# A nanobody against a Streptomyces pyridoxamine 5'-phosphate oxidase N-terminal domain-containing protein

The target was a pyridoxamine 5'-phosphate oxidase N-terminal domain-containing protein from Streptomyces, possibly just one domain of it, and the binder was a 118-residue nanobody. Every structure and outcome here was computed, and none comes from a binding measurement.

Target sequence: MNEPGPAVLLRLAEEKNVWLCTVRPDGSAHVTPVWFVYQSSRWWIGSDHSSVKVRNIGKEPRVSLALEDGRFPVVAEGDALLVRDGFPHGVVTAFEQKYGWDVSAPTGPGSKRVLLEVHVRRWLLAGTAQ

Starting nanobody: EVQLVESGGGLVQPGGSLRLSCAASGYTFSDLVMGWYRQAPGKGREFVAAISFSGITLYADSVKGRFTISRDNSKNTVYLQMNSLRAEDTAVYYCAAARLDSTDFQYWGQGTQVTVSS

The predicted pose of the binder on its target:
């Protein structure tokens, strides 16, 4: 299934944070909370080019994403592509609408922004934390 | 138990307008995602529109620009304003609800008939 149902889509639009899991070069897990938009059947995440998550994805593109409430899980497994320039206008607009923030704007001198484009392979929507 | 009651269906000419209403009870309305589905004879139930508790909306491509979903939390009611109606909009329209903590719509109304015919 490449697109979740309407209830999940609205939850993705409403919720502000997702936990992103990436794999370090030594095989260990890295988990960090990030802002995101879900649009065009993709998760989009902004990051600094030098972040741990960008470095991890450069070597291992498989990622997992989980919304915060494990009682009612929304988890996506997929592959992240790094977009280093040419950020889609619709994505930049969506971040502005959701967070009041320009995802493309550098955070300081020498900072470069990248966009993570996550293609979902599998949605995990069943199960309840026990 | 969440209960949903639709109203406002009827017969209308092509190009006309109708406003559907759905009254919800038996749960905190502000914690519900509300939506509309429709089912034409011989077809499966089709998503039409949904609105989150904070007012974020989602529409099926087939109705974008013609239908508007809205909610009035003080009246525990969701509405579907249907403009520029076409024959293919003929269906039973169902109000649906999902709790904040759900990944799917769990609660359904009995349906209200909308018929678009000359």
């Amino acid at each position: 299934m490449n697109e979740p149902g309407p209830a999940v889509l609205l939850r993705l639009a409403e919720e502000k944070n997702v936990w992103l899991c990436t794999v370090r070069p030594d095989g260990s897990a890295h988990v960090t909370p990030v802002w995101f938009v879900y649009q065009s059947s993709r998760w989009w995440i902004g990051s600094d080019h030098s972040s741990v998550k960008v470095r991890n994805i450069g070597k291992e593109p498989r990622v997992s994403l989980a919304l915060e409430d494990g009682r009612f899980p929304v988890v996506a497994e997929g592959d992240a592509l790094l977009v280093r320039d040419g950020f889609p206008h619709g994505v930049v607009t969506a971040f502005e609408q959701k967070y009041g923030w320009d995802v493309s704007a550098p955070t300081g001198p020498g900072s470069k922004r990248v966009l993570l484009e996550v293609h979902v392979r599998r949605w995990l929507l069943a199960g309840t934390a026990q | 138990e969440v209960q949903l009651v639709e109203s406002g269906g009827g017969l209308v000419q092509p190009g006309g307008s109708l406003r559907l209403s759905c009254a919800a009870s038996g749960y905190t309305f502000s914690d519900l995602v509300m939506g509309w589905y429709r089912q034409a004879p011989g077809k499966g139930r089709e998503f039409v529109a949904a609105i989150s508790f904070s007012g974020i909306t989602l529409y099926a491509d087939s109705v974008k620009g013609r239908f508007t979903i809205s909610r009035d939390n003080s009246k525990n009611t969701v509405y579907l304003q249907m403009n520029s109606l076409r024959a293919e909009d003929t269906a039973v329209y169902y109000c649906a609800a999902a709790r904040l903590d759900s990944t799917d719509f769990q609660y359904w109304g009995q349906g209200t008939q909308v018929t678009v015919s000359s």

Residues are numbered sequentially along each chain, without an antibody numbering scheme.

The starting design sat against a helix near the target's N terminus. In the nanobody's CDR2, Ser52 and Ser54 hydrogen-bonded to target Glu14, and Ser52 also lay against Leu10. Phe53 rested on target Glu14, Ile56 on Ala13 and Glu14, and Leu58 on Pro6 and Leu9, while framework Phe47 also covered Pro6. From CDR3, Thr103 met target Val8, Phe105 met Ala7, and Asp101 reached Phe72 in a neighboring loop.

Each step altered the working design, meaning the best one so far, and was compared with it.

## 1. Ile56Phe

With Ile56Phe in CDR2, predicted affinity fell. Isoleucine had rested on target Ala13 and Glu14, whereas the phenylalanine variant could not be placed reliably on the target. A rigid ring may have been too bulky so close to the helix. Ile56 stayed.

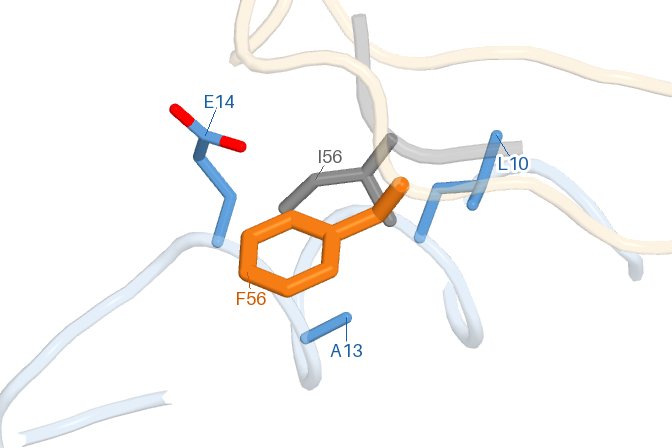
Ile56Phe beside target Leu10, Ala13 and Glu14, with the old side chain gray, the new one orange and target residues blue. In every panel, a dashed line is a polar contact in that particular model; the text counts only contacts that most of the models share.

## 2. Asp101Tyr

The predicted effect of Asp101Tyr in CDR3 was positive. Aspartate had contacted only target Phe72. Tyrosine kept that contact, added packing against Arg11 and Glu15, and hydrogen-bonded to Arg11 through its backbone. Its broad ring probably suited the junction of helix and loop better than a short, charged group did. This variant became the working design.

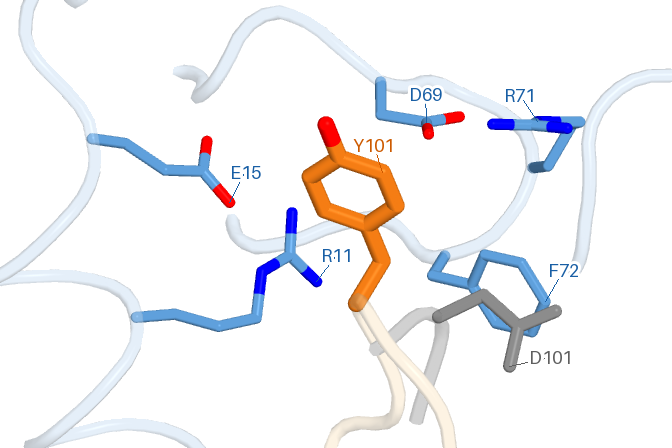
Asp101Tyr with target Arg11, Glu15, Asp69, Arg71 and Phe72.

## 3. Val33Ala, Ala50Ser and Ser54Tyr

Combining Val33Ala in CDR1 with Ala50Ser and Ser54Tyr in CDR2 gave a design predicted to bind far more weakly. Val33 and Ala50 had only grazed target Leu10, while Ser54 had hydrogen-bonded to Glu14. No dependable binding arrangement emerged afterward. Swapping a small hydrogen-bond donor for a large ring is a plausible cause, though the replacements were not separated. All were dropped.

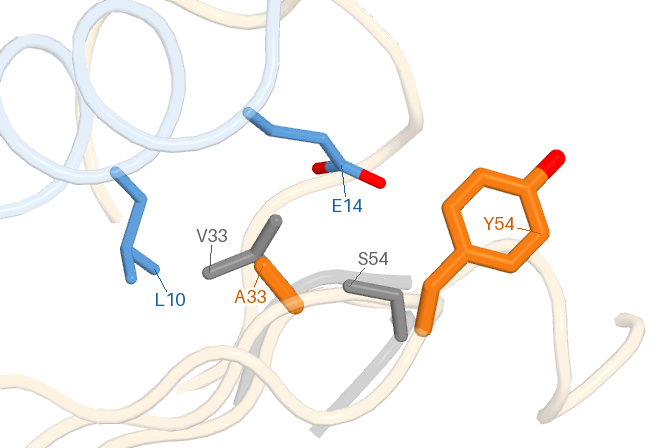
Ser54Tyr and Val33Ala near target Leu10 and Glu14.

## 4. Phe53Tyr

Phe53Tyr in CDR2 left predicted affinity about the same. Both rings lay against target Glu14, and the added hydroxyl found no new partner. The working design kept phenylalanine.

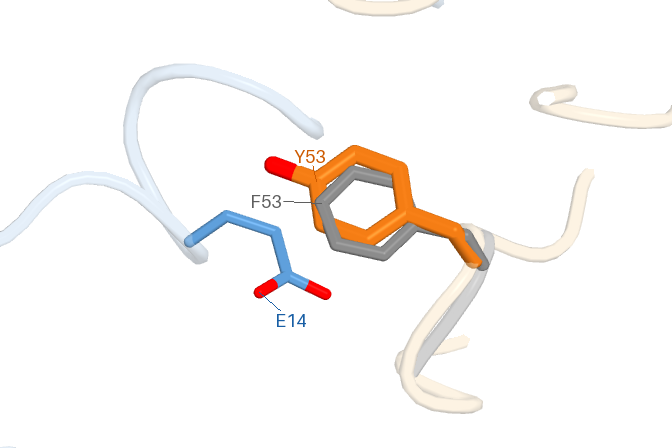
Phe53Tyr next to target Glu14.

## 5. Ser52Tyr

The Ser52Tyr variant scored far below the working design. Serine had nestled against target Leu10 and Glu14, hydrogen-bonding to the latter, and with tyrosine the modelled complex became uncertain. Tyrosine also has a hydroxyl, but holds it much farther from the backbone, so this spot probably lacked room for it. Serine was retained.

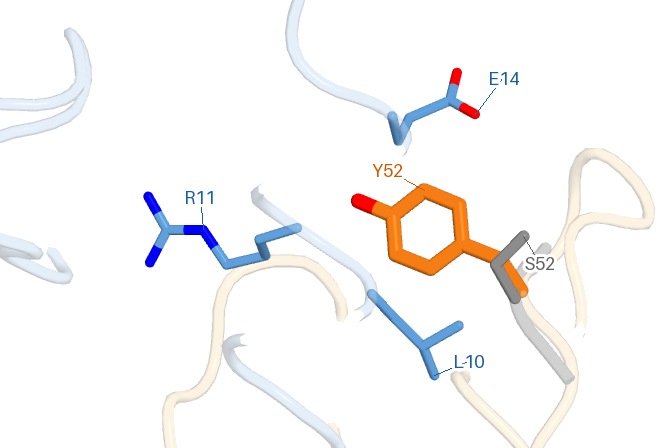
Ser52Tyr with target Leu10, Arg11 and Glu14.

## 6. Phe53Tyr, Ser102Gly and Asp104Thr

Phe53Tyr returned alongside Ser102Gly and Asp104Thr in CDR3, and predicted affinity rose. The contacts do not explain why. Residue 53 still lay on target Glu14, residue 102 still brushed Ala7, Arg11 and Phe72, and residue 104 still skimmed Ala7. Since Phe53Tyr alone had been neutral, the CDR3 pair may have helped, perhaps through loop flexibility or the removal of a charge. All three were carried forward.

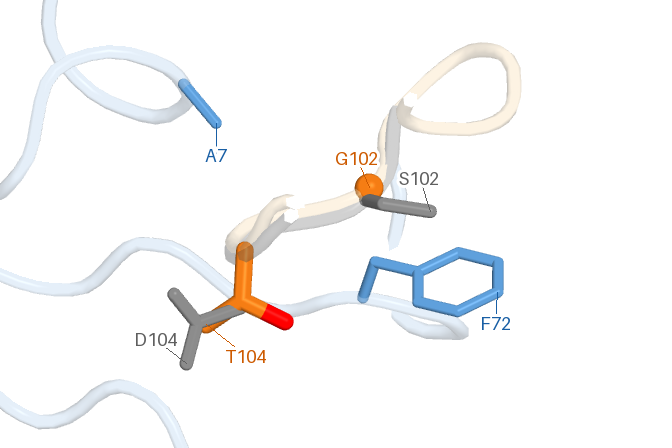
Ser102Gly and Asp104Thr near target Ala7 and Phe72.

## 7. Val33Tyr, Ser52Asn and Ile56Asn

Together, Val33Tyr, Ser52Asn and Ile56Asn were expected to make a much weaker binder. Tyr33 pressed on target Leu10 and Arg11, where valine had hardly reached Leu10. Asn52 packed against Leu10 and hydrogen-bonded to its backbone, giving up serine's bond to Glu14. Asn56 only brushed the helix where isoleucine had packed on Ala13 and Glu14. The new contacts apparently could not make up for the lost ones, and the set was discarded.

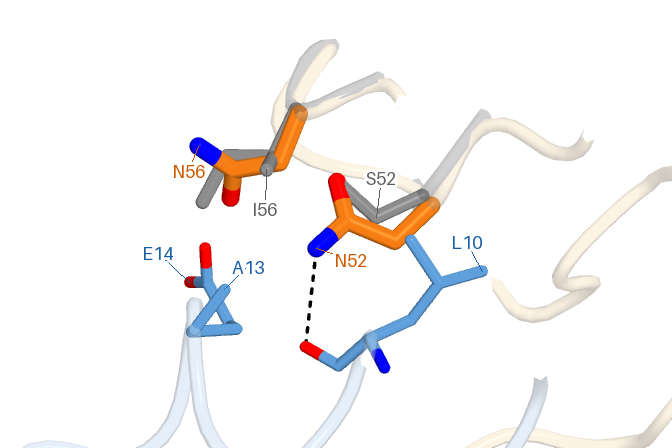
Ile56Asn and Ser52Asn with target Leu10, Ala13 and Glu14.

## 8. Ser52Asn, Tyr53Gln and Leu100Arg

A variant carrying Ser52Asn, Tyr53Gln and, in CDR3, Leu100Arg was predicted to bind more tightly. This time Asn52 preserved the hydrogen bond to target Glu14 while packing on Leu10, so its behavior seemed to depend on its neighbors. Gln53 touched Glu14 more lightly than tyrosine had, and residue 100 traded a glancing contact with Phe72 for one with Arg11. The nanobody's Tyr101 also lost packing against target Glu15 and Asp69. Asparagine's two contacts offer a possible explanation, but no single replacement can take the credit. This became the working design.

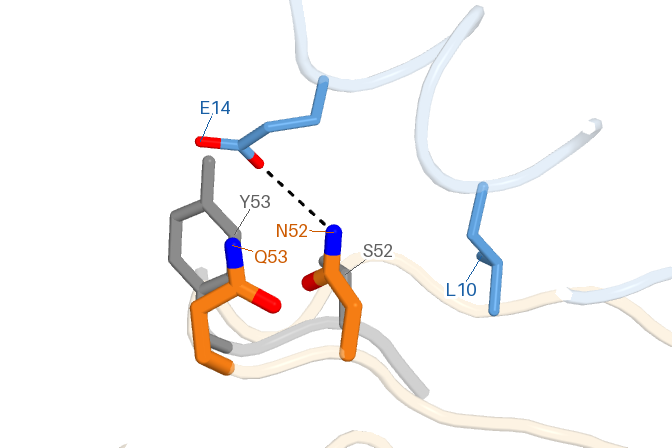
Ser52Asn and Tyr53Gln beside target Leu10 and Glu14.

## 9. Ala50Ser, Gln53Met and Tyr101Arg

Predicted affinity fell sharply with Ala50Ser, Gln53Met and Tyr101Arg. Ser50 grazed target Pro6 as well as Leu10, and Met53 remained at the edge of Glu14. Arg101 kept the backbone bond to target Arg11 and the contact with Phe72, and added packing on Arg11 and Asp69 and a salt bridge to Asp69. These contacts do not account for the fall, although an exposed salt bridge often gains little because both charges must shed water. None was kept.

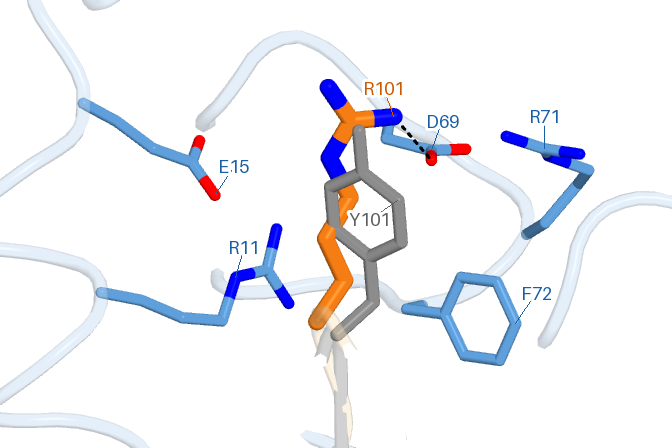
Tyr101Arg among target Arg11, Glu15, Asp69, Arg71 and Phe72.

## 10. Asn52His

On its own, Asn52His had a strongly negative predicted effect. Histidine lay against target Glu14 but lost both the hydrogen bond to it and the packing on Leu10. As with tyrosine, a ring here probably could not adopt the geometry open to a smaller polar side chain. Asn52 remained.

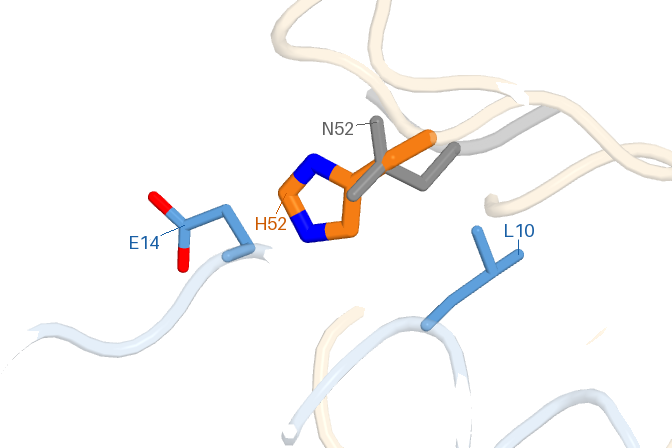
Asn52His near target Leu10 and Glu14.

## 11. Ser54Tyr, Leu58Gly and Thr104Val

The combination of Ser54Tyr, Leu58Gly and Thr104Val scored far below the working design, and its position on the target was unresolved. Ser54 had hydrogen-bonded to target Glu14, Leu58 had covered Pro6, Leu9 and Leu10, and Thr104 had only skimmed Ala7. Removing a polar anchor and a hydrophobic one at once may have been too much. The working design was unchanged.

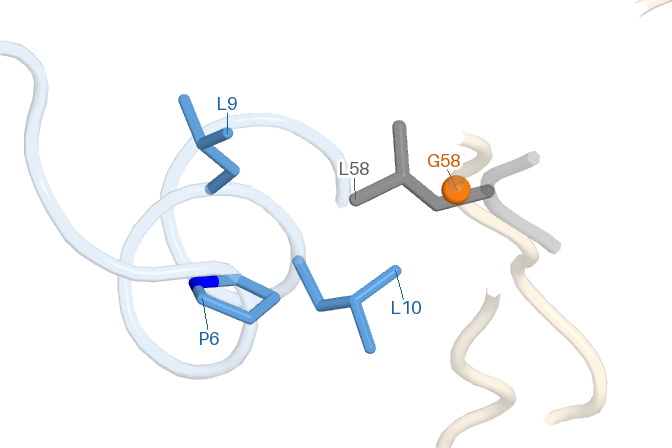
Leu58Gly opposite target Pro6, Leu9 and Leu10.

## 12. Asn52Ile, Leu58Gln and Gly102Leu

With Asn52Ile, Leu58Gln and Gly102Leu, the nanobody was predicted to bind much more weakly. Ile52 packed on target Leu10 and Glu14, but its side chain could not hydrogen-bond. Gln58 kept Leu9 and Leu10 and lost Pro6, while Leu102 reached Phe72 where glycine had brushed Ala7 and Arg11. Elsewhere in the nanobody, Arg100 gained a salt bridge to target Glu14, but Ser54 lost its bond to that residue and Phe105 left Ala7. The salt bridge seemingly did not offset the wider disruption, and the variant was set aside.

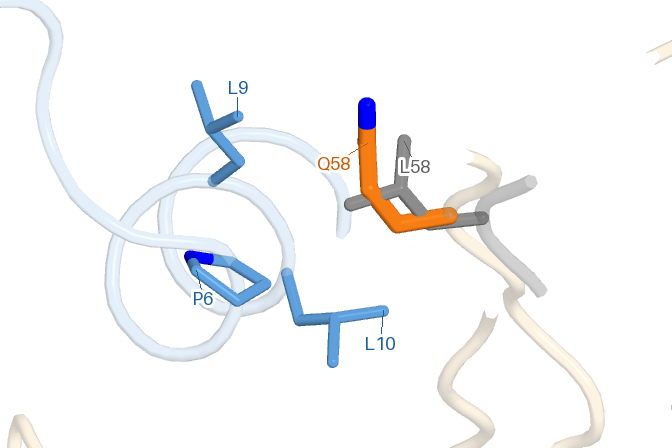
Leu58Gln facing target Pro6, Leu9 and Leu10.

## 13. Thr103Ile

Thr103Ile in CDR3 made little difference to predicted affinity. Isoleucine kept threonine's packing on target Val8 and also reached Leu125, so extra hydrophobic contact here brought no evident benefit. Threonine stayed.

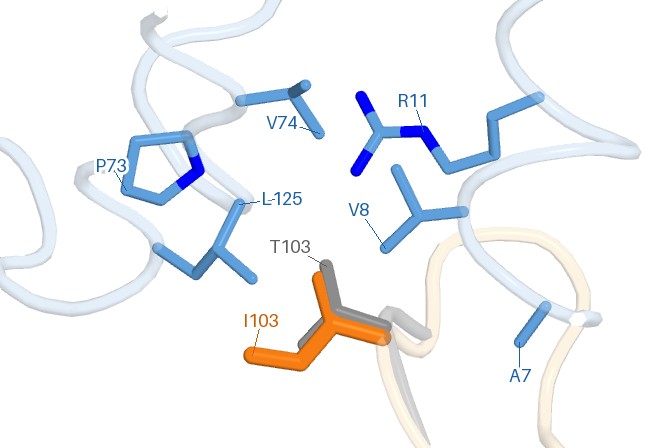
Thr103Ile with target Ala7, Val8, Arg11, Pro73, Val74 and Leu125.

## 14. Ile56Val, Tyr101Phe and Gly102Thr

A much weaker binder was expected from Ile56Val, Tyr101Phe and Gly102Thr together. The shorter Val56 only grazed target Leu10, Ala13 and Glu14, all of which isoleucine had packed against. Phe101 preserved tyrosine's contacts with Arg11 and Phe72, and Thr102 leaned on Phe72 in place of glycine's light touch on Ala7 and Arg11. Looser packing at 56 was the clearest loss, though the missing hydroxyl or a stiffer CDR3 could also have mattered. None was adopted.

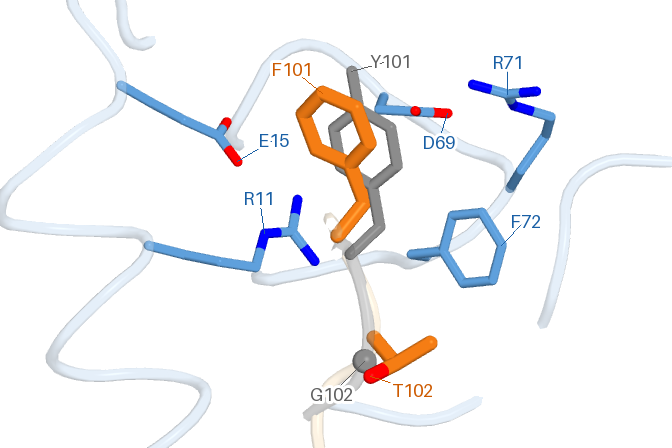
Tyr101Phe and Gly102Thr near target Arg11, Glu15, Asp69, Arg71 and Phe72.

## 15. Gln53Val, Tyr101Gly and Thr104Glu

The predicted effect of Gln53Val, Tyr101Gly and Thr104Glu was strongly negative. Val53 lost even glutamine's faint contact with target Glu14, and Glu104 skimmed Ala7 as threonine had. Gly101 retained the backbone bond to Arg11 but had no side chain to lay on Phe72, which suggests that this bond alone was not enough. These replacements were dropped.

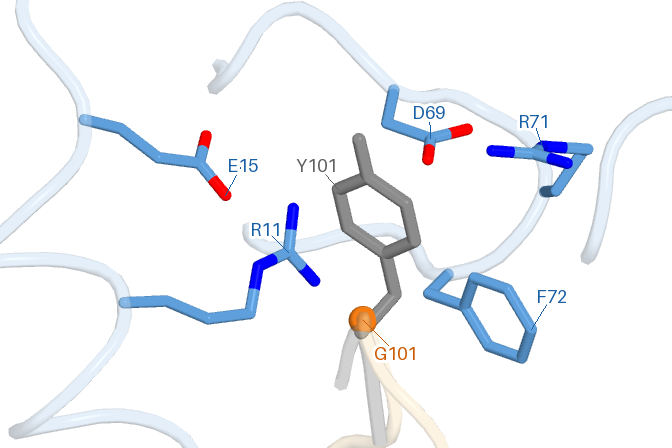
Tyr101Gly with target Arg11, Glu15, Asp69, Arg71 and Phe72.

## The resulting design

The best design overall came from step 8 and differed from the start by Ser52Asn, Phe53Gln, Leu100Arg, Asp101Tyr, Ser102Gly and Asp104Thr. It was predicted to bind far more tightly than the starting nanobody, and its interface was modelled with confidence.

Final nanobody: EVQLVESGGGLVQPGGSLRLSCAASGYTFSDLVMGWYRQAPGKGREFVAAINQSGITLYADSVKGRFTISRDNSKNTVYLQMNSLRAEDTAVYYCAAARRYGTTFQYWGQGTQVTVSS

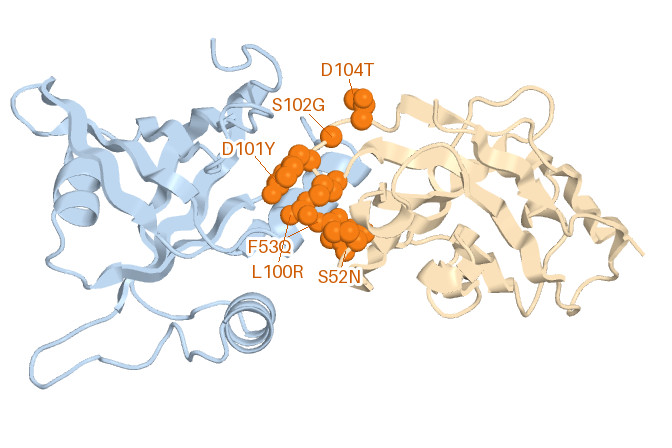
The whole final complex, with the target pale blue, the nanobody pale orange and side chains that differ from the start as orange spheres.

## What this target wants from a binder

The predictions favor compact polar side chains facing target Glu14: asparagine or serine at nanobody position 52, and serine at 54. Around them, they favor hydrophobic cover for the helix, with Ile56 on target Leu10, Ala13 and Glu14, Leu58 on Pro6, Leu9 and Leu10, Phe47 on Pro6 and Phe105 on Ala7. The two phenylalanines were never varied, so their role rests on contacts alone.

In CDR3, the predictions favor Tyr101, with its ring on target Phe72 and its backbone bonded to Arg11. This was the only replacement to raise predicted affinity by itself. Position 103 accepted threonine or isoleucine against Val8, and position 53 in CDR2 also appeared fairly permissive.

The clearest things to avoid are rings at 52 and phenylalanine at 56. Tyrosine at 54, smaller or polar residues at 56 and 58, and leucine or threonine at 102 also accompanied large predicted losses, though only in combinations. New salt bridges did not rescue the variants that formed them, and the predictions favor preserving the close fit around target Leu10 and Glu14 over simply adding contacts.